# Nanobody substitutions at the PLEKHA1 PH domain interface

The nanobody covers a surface where the target's first strand runs beside its C-terminal helix, bringing together exposed backbone, a small hydrophobic patch and several acidic side chains. The target is the PH domain of human pleckstrin homology domain-containing family A member 1 (PLEKHA1). All structures and effects on binding described here are computed predictions, not laboratory measurements.

Target sequence: QNRICGFLDIEENENSGKFLRRYFILDTREDSFVWYMDNPQNLPSGSSRVGAIKLTYISKVSDATKLRPKAEFCFVMNAGMRKYFLQANDQQDLVEWVNVLNKAIK

Starting nanobody: EVQLVESGGGLVQPGGSLRLSCAASGFTFSSYAMSWVRQAPGKGLEWIGRIRTGGMTYYNPSLESLVTISRDNSKNTLYLQMNSLRAEDTATYYCARVLDSESNGIDGLDYWGQGTTVTVSS

The two are predicted to dock like this:
């Protein structure tokens, strides 16, 4: 399984506390974690991705529930000098996203 | 009694798009991961993907550019969006409930729908 997808909420402006819903694609063959405004299948042809991180740039992914107690099902990716906080949609998916991302960055 | 009913199949031209639906009843849909599987005429079953209760989705690498799986837990409905269809995508498409999420492909699926047929032809 080398493509894992789903909606996550992301704090796009670091430390803003404002989480926005984006469609994420984890693609280990492309060494990438990218996100769009919606599933690209629902976007006009040629729509730009909102953001992207090469997996080699991510040093750690961990549960962030204690760091962001107001954000349900929250995890954090350390990428270079920046931390990206994301929310999964339930506890099971929080655990699984953290697991698959850590496997992909090893 | 668990029931899964697929709909939305039919004839579509190459390069076209189609959205299949699977109406679920008889169980708590929001508590189960779900899968799509297809079977081309004269071929074996081919797993398409699995969607978890929160929407996290795994795809068969050979089909990942073709398909998108989604769900609406409030409507007890599973969806399969297919784009850029080709003749080789002609198949019966099945919705199935996941019993064992650690099993790959079709072995962990306990209840299946009757299927809906998609024909890709000019």
């Amino acid at each position: 399984q080398n493509r894992i997808c789903g909606f996550l909420d992301i704090e796009e402006n670091e430390n803003s506390g404002k989480f926005l819903r984006r469609y994420f694609i984890l693609d280990t063959r492309e060494d990438s974690f990218v996100w769009y405004m919606d599933n690209p299948q629902n976007l006009p042809s040629g729509s730009s991705r909102v953001g992207a991180i090469k997996l080699t740039y991510i040093s750690k992914v961990s549960d962030a529930t204690k760091l962001r107690p107001k954000a349900e099902f929250c995890f954090v990716m350390n990428a270079g000098m920046r931390k990206y906080f994301l929310q999964a949609n339930d506890q099971q998916d929080l655990v699984e996203w953290v697991n698959v991302l850590n496997k992909a960055i090893k | 009694e668990v029931q899964l009913v697929e709909s939305g199949g039919g004839l579509v031209q190459p390069g076209g798009s189609l959205r299949l639906s699977c109406a679920a009843s008889g169980f708590t849909f929001s508590s189960y991961a779900m899968s799509w599987v297809r079977q081309a005429p004269g071929k074996g079953l081919e797993w398409i993907g699995r969607i978890r209760t929160g929407g996290m989705t795994y795809y068969n690498p050979s089909l990942e550019s073709l398909v998108t799986i989604s769900r609406d837990n409030s409507k007890n409905t599973l969806y399969l969006q297919m784009n850029s269809l080709r003749a080789e995508d002609t198949a019966t498409y099945y919705c199935a409930r996941v019993l064992d999420s650690e099993s790959n492909g079709i072995d962990g699926l306990d209840y299946w729908g009757q299927g809906t047929t998609v024909t890709v032809s000019s």

Numbering is sequential along each chain and follows no antibody scheme. Initially, CDR2 supplies most of the interface. Binder Met56 rests against target Ile4, Asp93, Glu96, Trp97 and Val100, binder Arg52 forms a salt bridge with target Asp93, and binder Thr57 pairs its backbone with target Cys5. Each trial modifies the baseline, the best design so far.

## CDR2 along the strand, CDR3 at the rim

Trial 1 combines T53S, T57I and N104D and scores slightly above the starting design. Binder Ser53 retains a hydroxyl and its hydrogen bond to target Asp90, while Ile57 preserves the backbone pairing with target Cys5. Binder position 104 goes from grazing target Gln1 to having no stable partner. The backbones of binder Gly54 and Gly55 gain hydrogen bonds to target Asp93, which may offset the loss of Met56 packing there. All three substitutions enter the baseline.

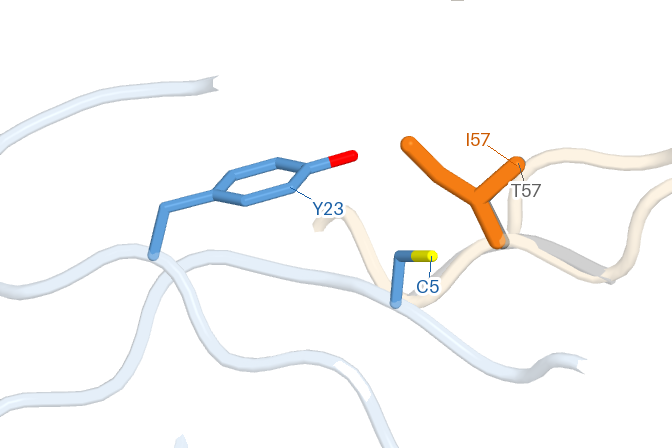
Binder T57I beside target Cys5 and Tyr23, with the old side chain in gray, the new one in orange and target residues in blue. In every panel, a dashed line is a polar contact in that particular model; only those that persist from model to model count as bonds in the text.

Trial 2, with E102F and I106V, comes out slightly behind in the prediction. Neither CDR3 position engages the target consistently, before or after. Hydrogen bonds appear from binder Asn83 to target Gln41 and from the binder's Ser103 backbone to target Gln1, so the contacts do not explain the decline. The baseline stands.

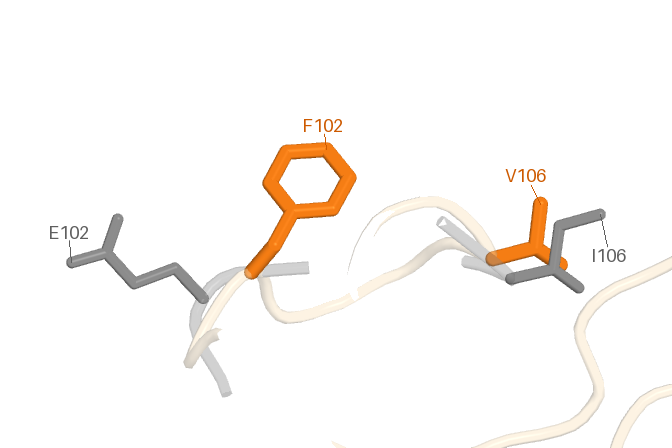
Binder E102F and I106V, with no target residue near enough to draw.

Trial 3 introduces S53H, G54A and I57W and scores below the baseline. Binder His53 keeps the bond to target Asp90 and leans on Gln92, and binder Trp57 adds packing against target Cys5, Gly6 and Tyr23. However, binder Ala54 only brushes target Asn89, Asp90 and Asp93, to which glycine made backbone hydrogen bonds. Binder Gly55 and Met56 also lose their bonds to Asp93. The turn may need glycine's small size or flexibility, although G54A is not tested alone. Nothing is carried forward.

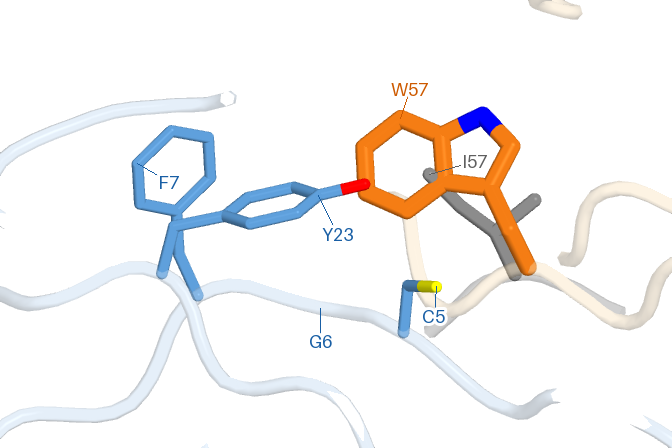
Binder I57W with target Cys5, Gly6, Phe7 and Tyr23.

## Between target Ile4 and Glu96

In trial 4, G54H, Y58N and D104N together score far below the baseline. The nanobody cannot be placed reliably, so its new contacts are unknown. In the baseline, binder Gly54 bonds to the loop before the target helix, and binder Tyr58 lies against target Ile4 and Glu96, hydrogen bonding to the latter. Histidine could crowd the turn, and asparagine offers less packing surface than tyrosine. Binder Asp104 has no lasting contact to lose. The set is dropped.

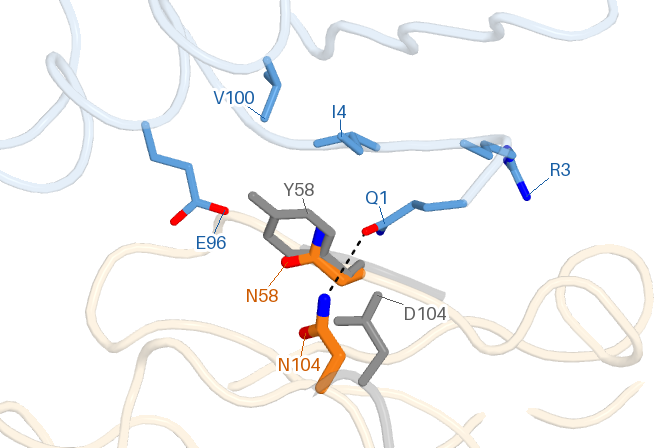
Binder Y58N and D104N with target Gln1, Arg3, Ile4, Glu96 and Val100.

Trial 5 makes R52G, Y58I and E102F, and the design comes out ahead in the prediction. Removing binder Arg52 gives up its salt bridge with target Asp93, its bond to the Gln92 backbone and most of its contact with Glu96. The CDR2 backbone also releases Asp93. Binder Ile58 sits against target Asn2 and Ile4, without tyrosine's contacts to Glu96.

In exchange, binder Arg50 forms a salt bridge with target Glu96, and binder Ser101 hydrogen bonds to target Gln92. Smaller side chains at 52 and 58 plausibly give Arg50 access to the helix. Binder Phe102 has no persistent contact in this model, and no single substitution can be credited. All three join the baseline.

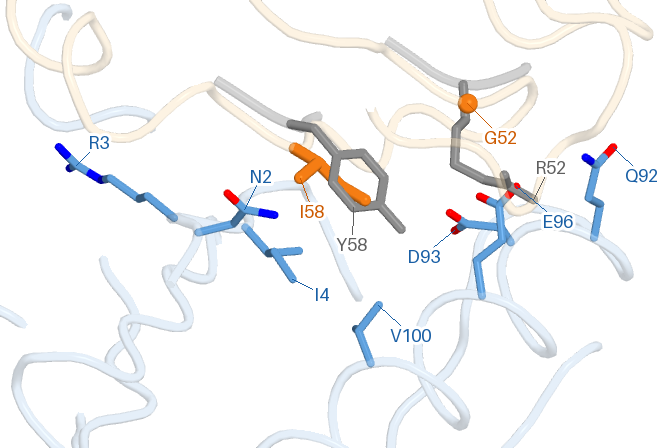
Binder Y58I and R52G with target residues including Asn2, Ile4, Gln92, Asp93 and Glu96.

Trial 6 tests R50K, I58W and S101T and falls far behind in the prediction. Binder Lys50 lacks arginine's salt bridge to target Glu96. That glutamate instead meets binder Trp58, which still touches target Ile4, and binder Thr101, whose hydrogen bond moves over from target Gln92. The bulky indole may obstruct the charge pairing, or lysine may hold it less readily. The baseline is unchanged.

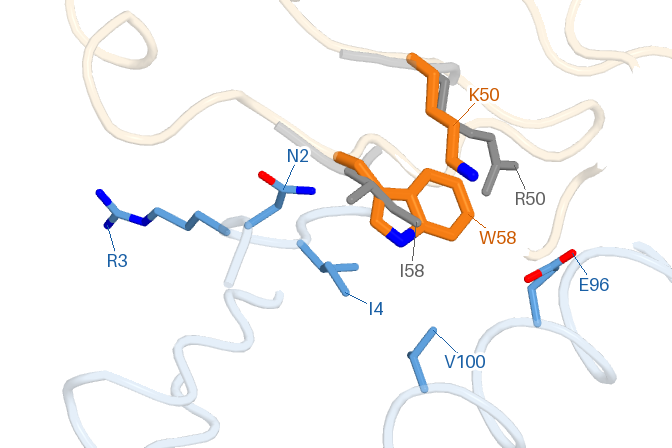
Binder I58W and R50K with target Asn2, Arg3, Ile4, Glu96 and Val100.

## The hydrophobic patch and the helix face

Trial 7, pairing M56L with D104Q, scores slightly above the baseline. Binder Leu56 keeps methionine's contacts with target Ile4, Glu96 and Trp97 but does not reach Val100. Binder Gln104 hydrogen bonds to target Asn2, as Asp104 does by this stage. Binder Phe102, now lying along the helix, gains packing against target Glu96, while binder Ser53 loses a bond to target Gln92. Leucine suits the nonpolar patch, and removing a negative charge may help near an acidic surface, but the effects are not separated. Both substitutions are kept.

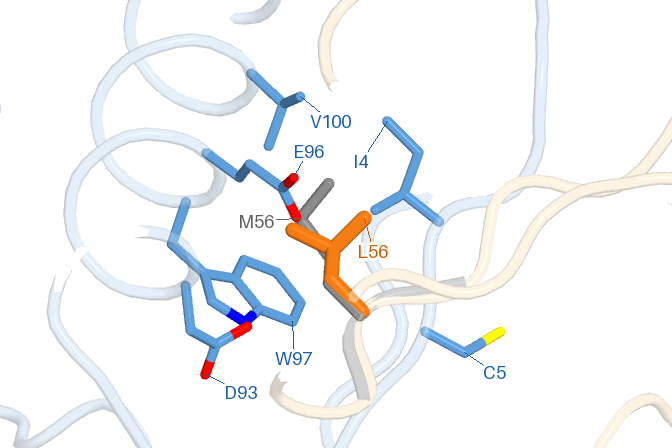
Binder M56L with target Ile4, Cys5, Asp93, Glu96, Trp97 and Val100.

Trial 8 applies L56M and F102W and scores about level with the baseline. Binder Met56 regains target Val100, and binder Trp102 covers target Val95, Glu96 and Asn99 just as phenylalanine does. Binder Pro61 loses contact with target Asn2. The longer chain and larger ring together bring no evident advantage, and neither is adopted.

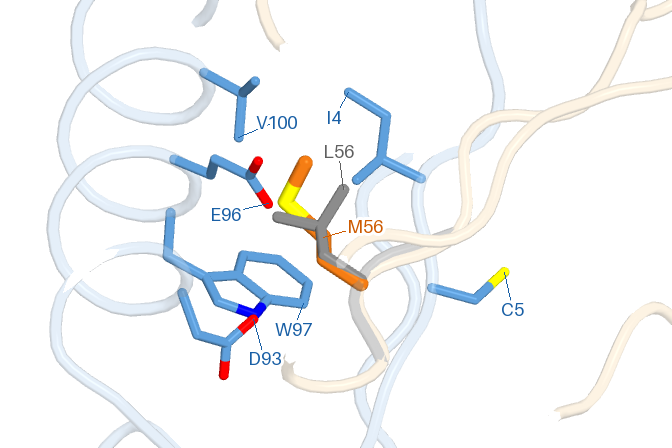
Binder L56M among target residues including Ile4, Trp97 and Val100.

In trial 9, L56M, D100S and S101G come out roughly even with the baseline. Binder Met56 again reaches target Val100, and binder position 100 stays unengaged. Gly101 lacks the hydroxyl that bonded to target Gln92, and binder Phe102 leaves the helix. New hydrogen bonds from binder Ser53 to target Gln92 and from the binder's Gly54 backbone to target Asp90 may compensate. The baseline is retained.

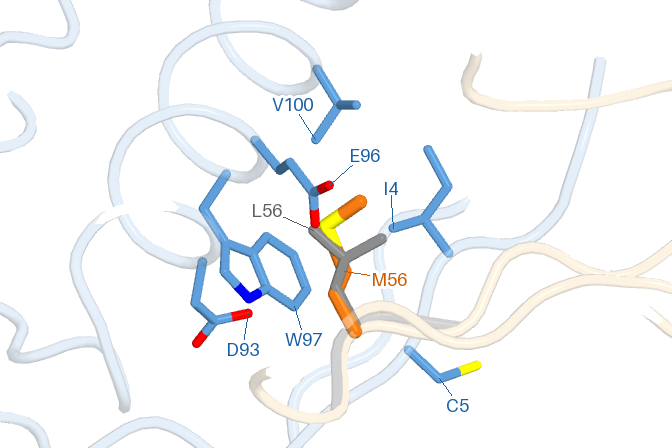
Binder L56M with nearby target residues, including Glu96, Trp97 and Val100.

Trial 10 brings in G54K, L56Y and I57V and scores far below the baseline. The prediction settles on no dependable arrangement. The replaced residues normally bond to target Asn89, fill the patch around target Ile4 and Trp97, and pair with target Cys5, respectively. Crowding by lysine or tyrosine seems a likelier cause than the conservative change to valine, though there are no trustworthy new contacts to confirm this. All three are discarded.

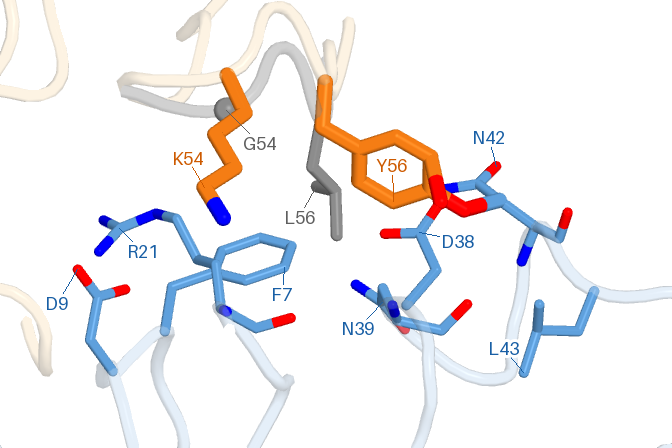
Binder L56Y and G54K, with the old binder laid onto the new pose, near target residues including Phe7, Arg21, Asp38 and Asn39.

Trial 11 combines L56M, F102W and I106V and essentially ties with the baseline. Binder Met56 adds target Val100, but Trp102 makes no sustained contact this time, and position 106 remains unengaged. Binder Ser53 replaces Ser101 as the partner of target Gln92. Binder Gln104 shifts from target Asn2 to Gln1, and the binder's Tyr59 backbone picks up Asn2. These peripheral contacts appear exchangeable, and the baseline stays.

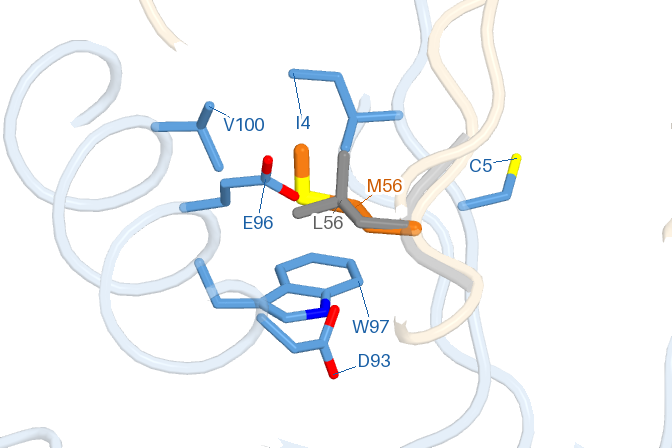
Binder L56M facing target residues including Ile4, Cys5 and Val100.

With L56M, L99G and S101D, trial 12 comes out behind in the prediction. Binder Asp101 keeps the hydrogen bond to target Gln92 but places a negative charge near Glu96, and binder Phe102 loses its packing against target Val95 and Glu96. Repulsion is a plausible cause. Glycine at binder position 99 could also loosen CDR3, although neither it nor leucine holds a target contact. Met56, again touching target Val100, is a less likely cause given the level trials that contain it. None is retained.

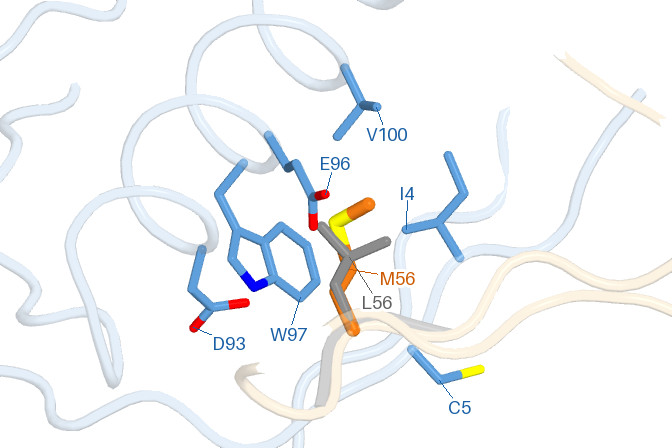
Binder L56M beside target residues including Asp93, Glu96 and Trp97.

## Around target Gln92 and Glu96

Trial 13 pairs G52K with I58W and lands far behind in the prediction. The binder's placement is too uncertain to assign contacts. In the baseline, binder Gly52 only skims target Glu96, and binder Ile58 rests on target Asn2 and Ile4. Enlarging both may crowd the salt bridge made by binder Arg50. Size alone is an incomplete explanation, since the starting design accommodates Arg52 and Tyr58. The baseline holds.

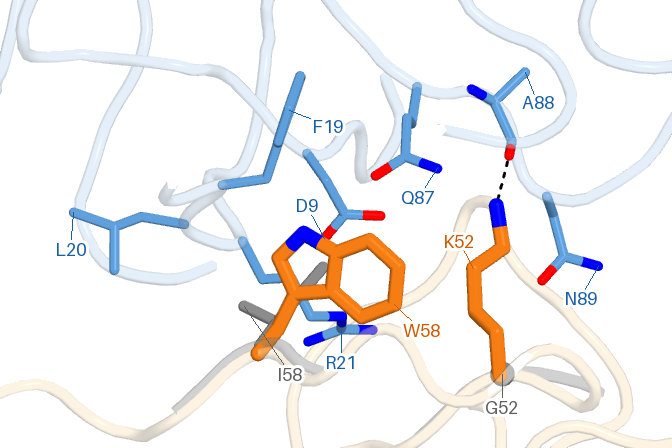
Binder I58W and G52K, with the old binder laid onto the new pose, near target residues including Phe19, Leu20, Arg21 and Gln87.

Trial 14, with R50K and S101T, scores below the baseline. Binder Lys50 keeps the salt bridge to target Glu96 here, and Thr101 retains the bond to target Gln92 while adding packing there and a bond to Glu96. Binder Phe102 loses its contact with Glu96, but the contacts otherwise offer little explanation. Trial 6 adds I58W to this pair and falls further, which suggests a cost for tryptophan, although the baselines differ. Neither substitution is kept.

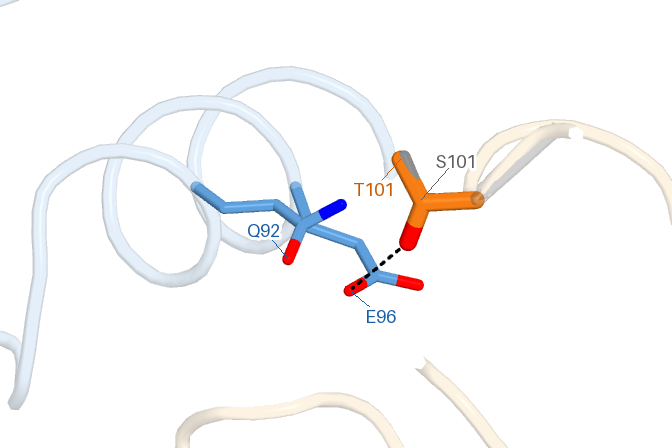
Binder S101T with target Gln92 and Glu96.

## The interface as a whole

The best design is the one from trial 7, carrying R52G, T53S, M56L, T57I, Y58I, E102F and N104Q. It scores far above the start, and its interface is predicted with moderate confidence.

Final nanobody: EVQLVESGGGLVQPGGSLRLSCAASGFTFSSYAMSWVRQAPGKGLEWIGRIGSGGLIIYNPSLESLVTISRDNSKNTLYLQMNSLRAEDTATYYCARVLDSFSQGIDGLDYWGQGTTVTVSS

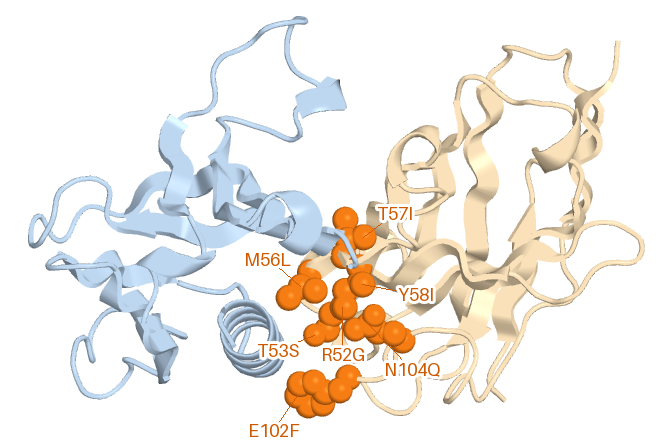
The final complex, with the target in pale blue, the binder in pale orange and side chains that differ from the start as orange spheres.

The predictions favor a binder anchored through CDR2. The backbones of binder residues 57 and 59 pair with target Cys5 and Arg3, and leucine or methionine at binder position 56 covers target Ile4 and Trp97. A hydrogen-bonding side chain at 53 and glycine at 54 fit the target loop at Asn89 and Asp90. Binder Gly52 and Ile58 are favored in combination with Arg50, which pairs with target Glu96. CDR3 contributes Ser101, an aromatic residue at 102 and Gln104, though its contacts appear more replaceable.

The predictions disfavor designs with a side chain at binder position 54, tryptophan at 58, Lys50 together with Thr101, or an acidic residue at 101 beside target Glu96. Each of these cautions is inferred from substitutions made in combination.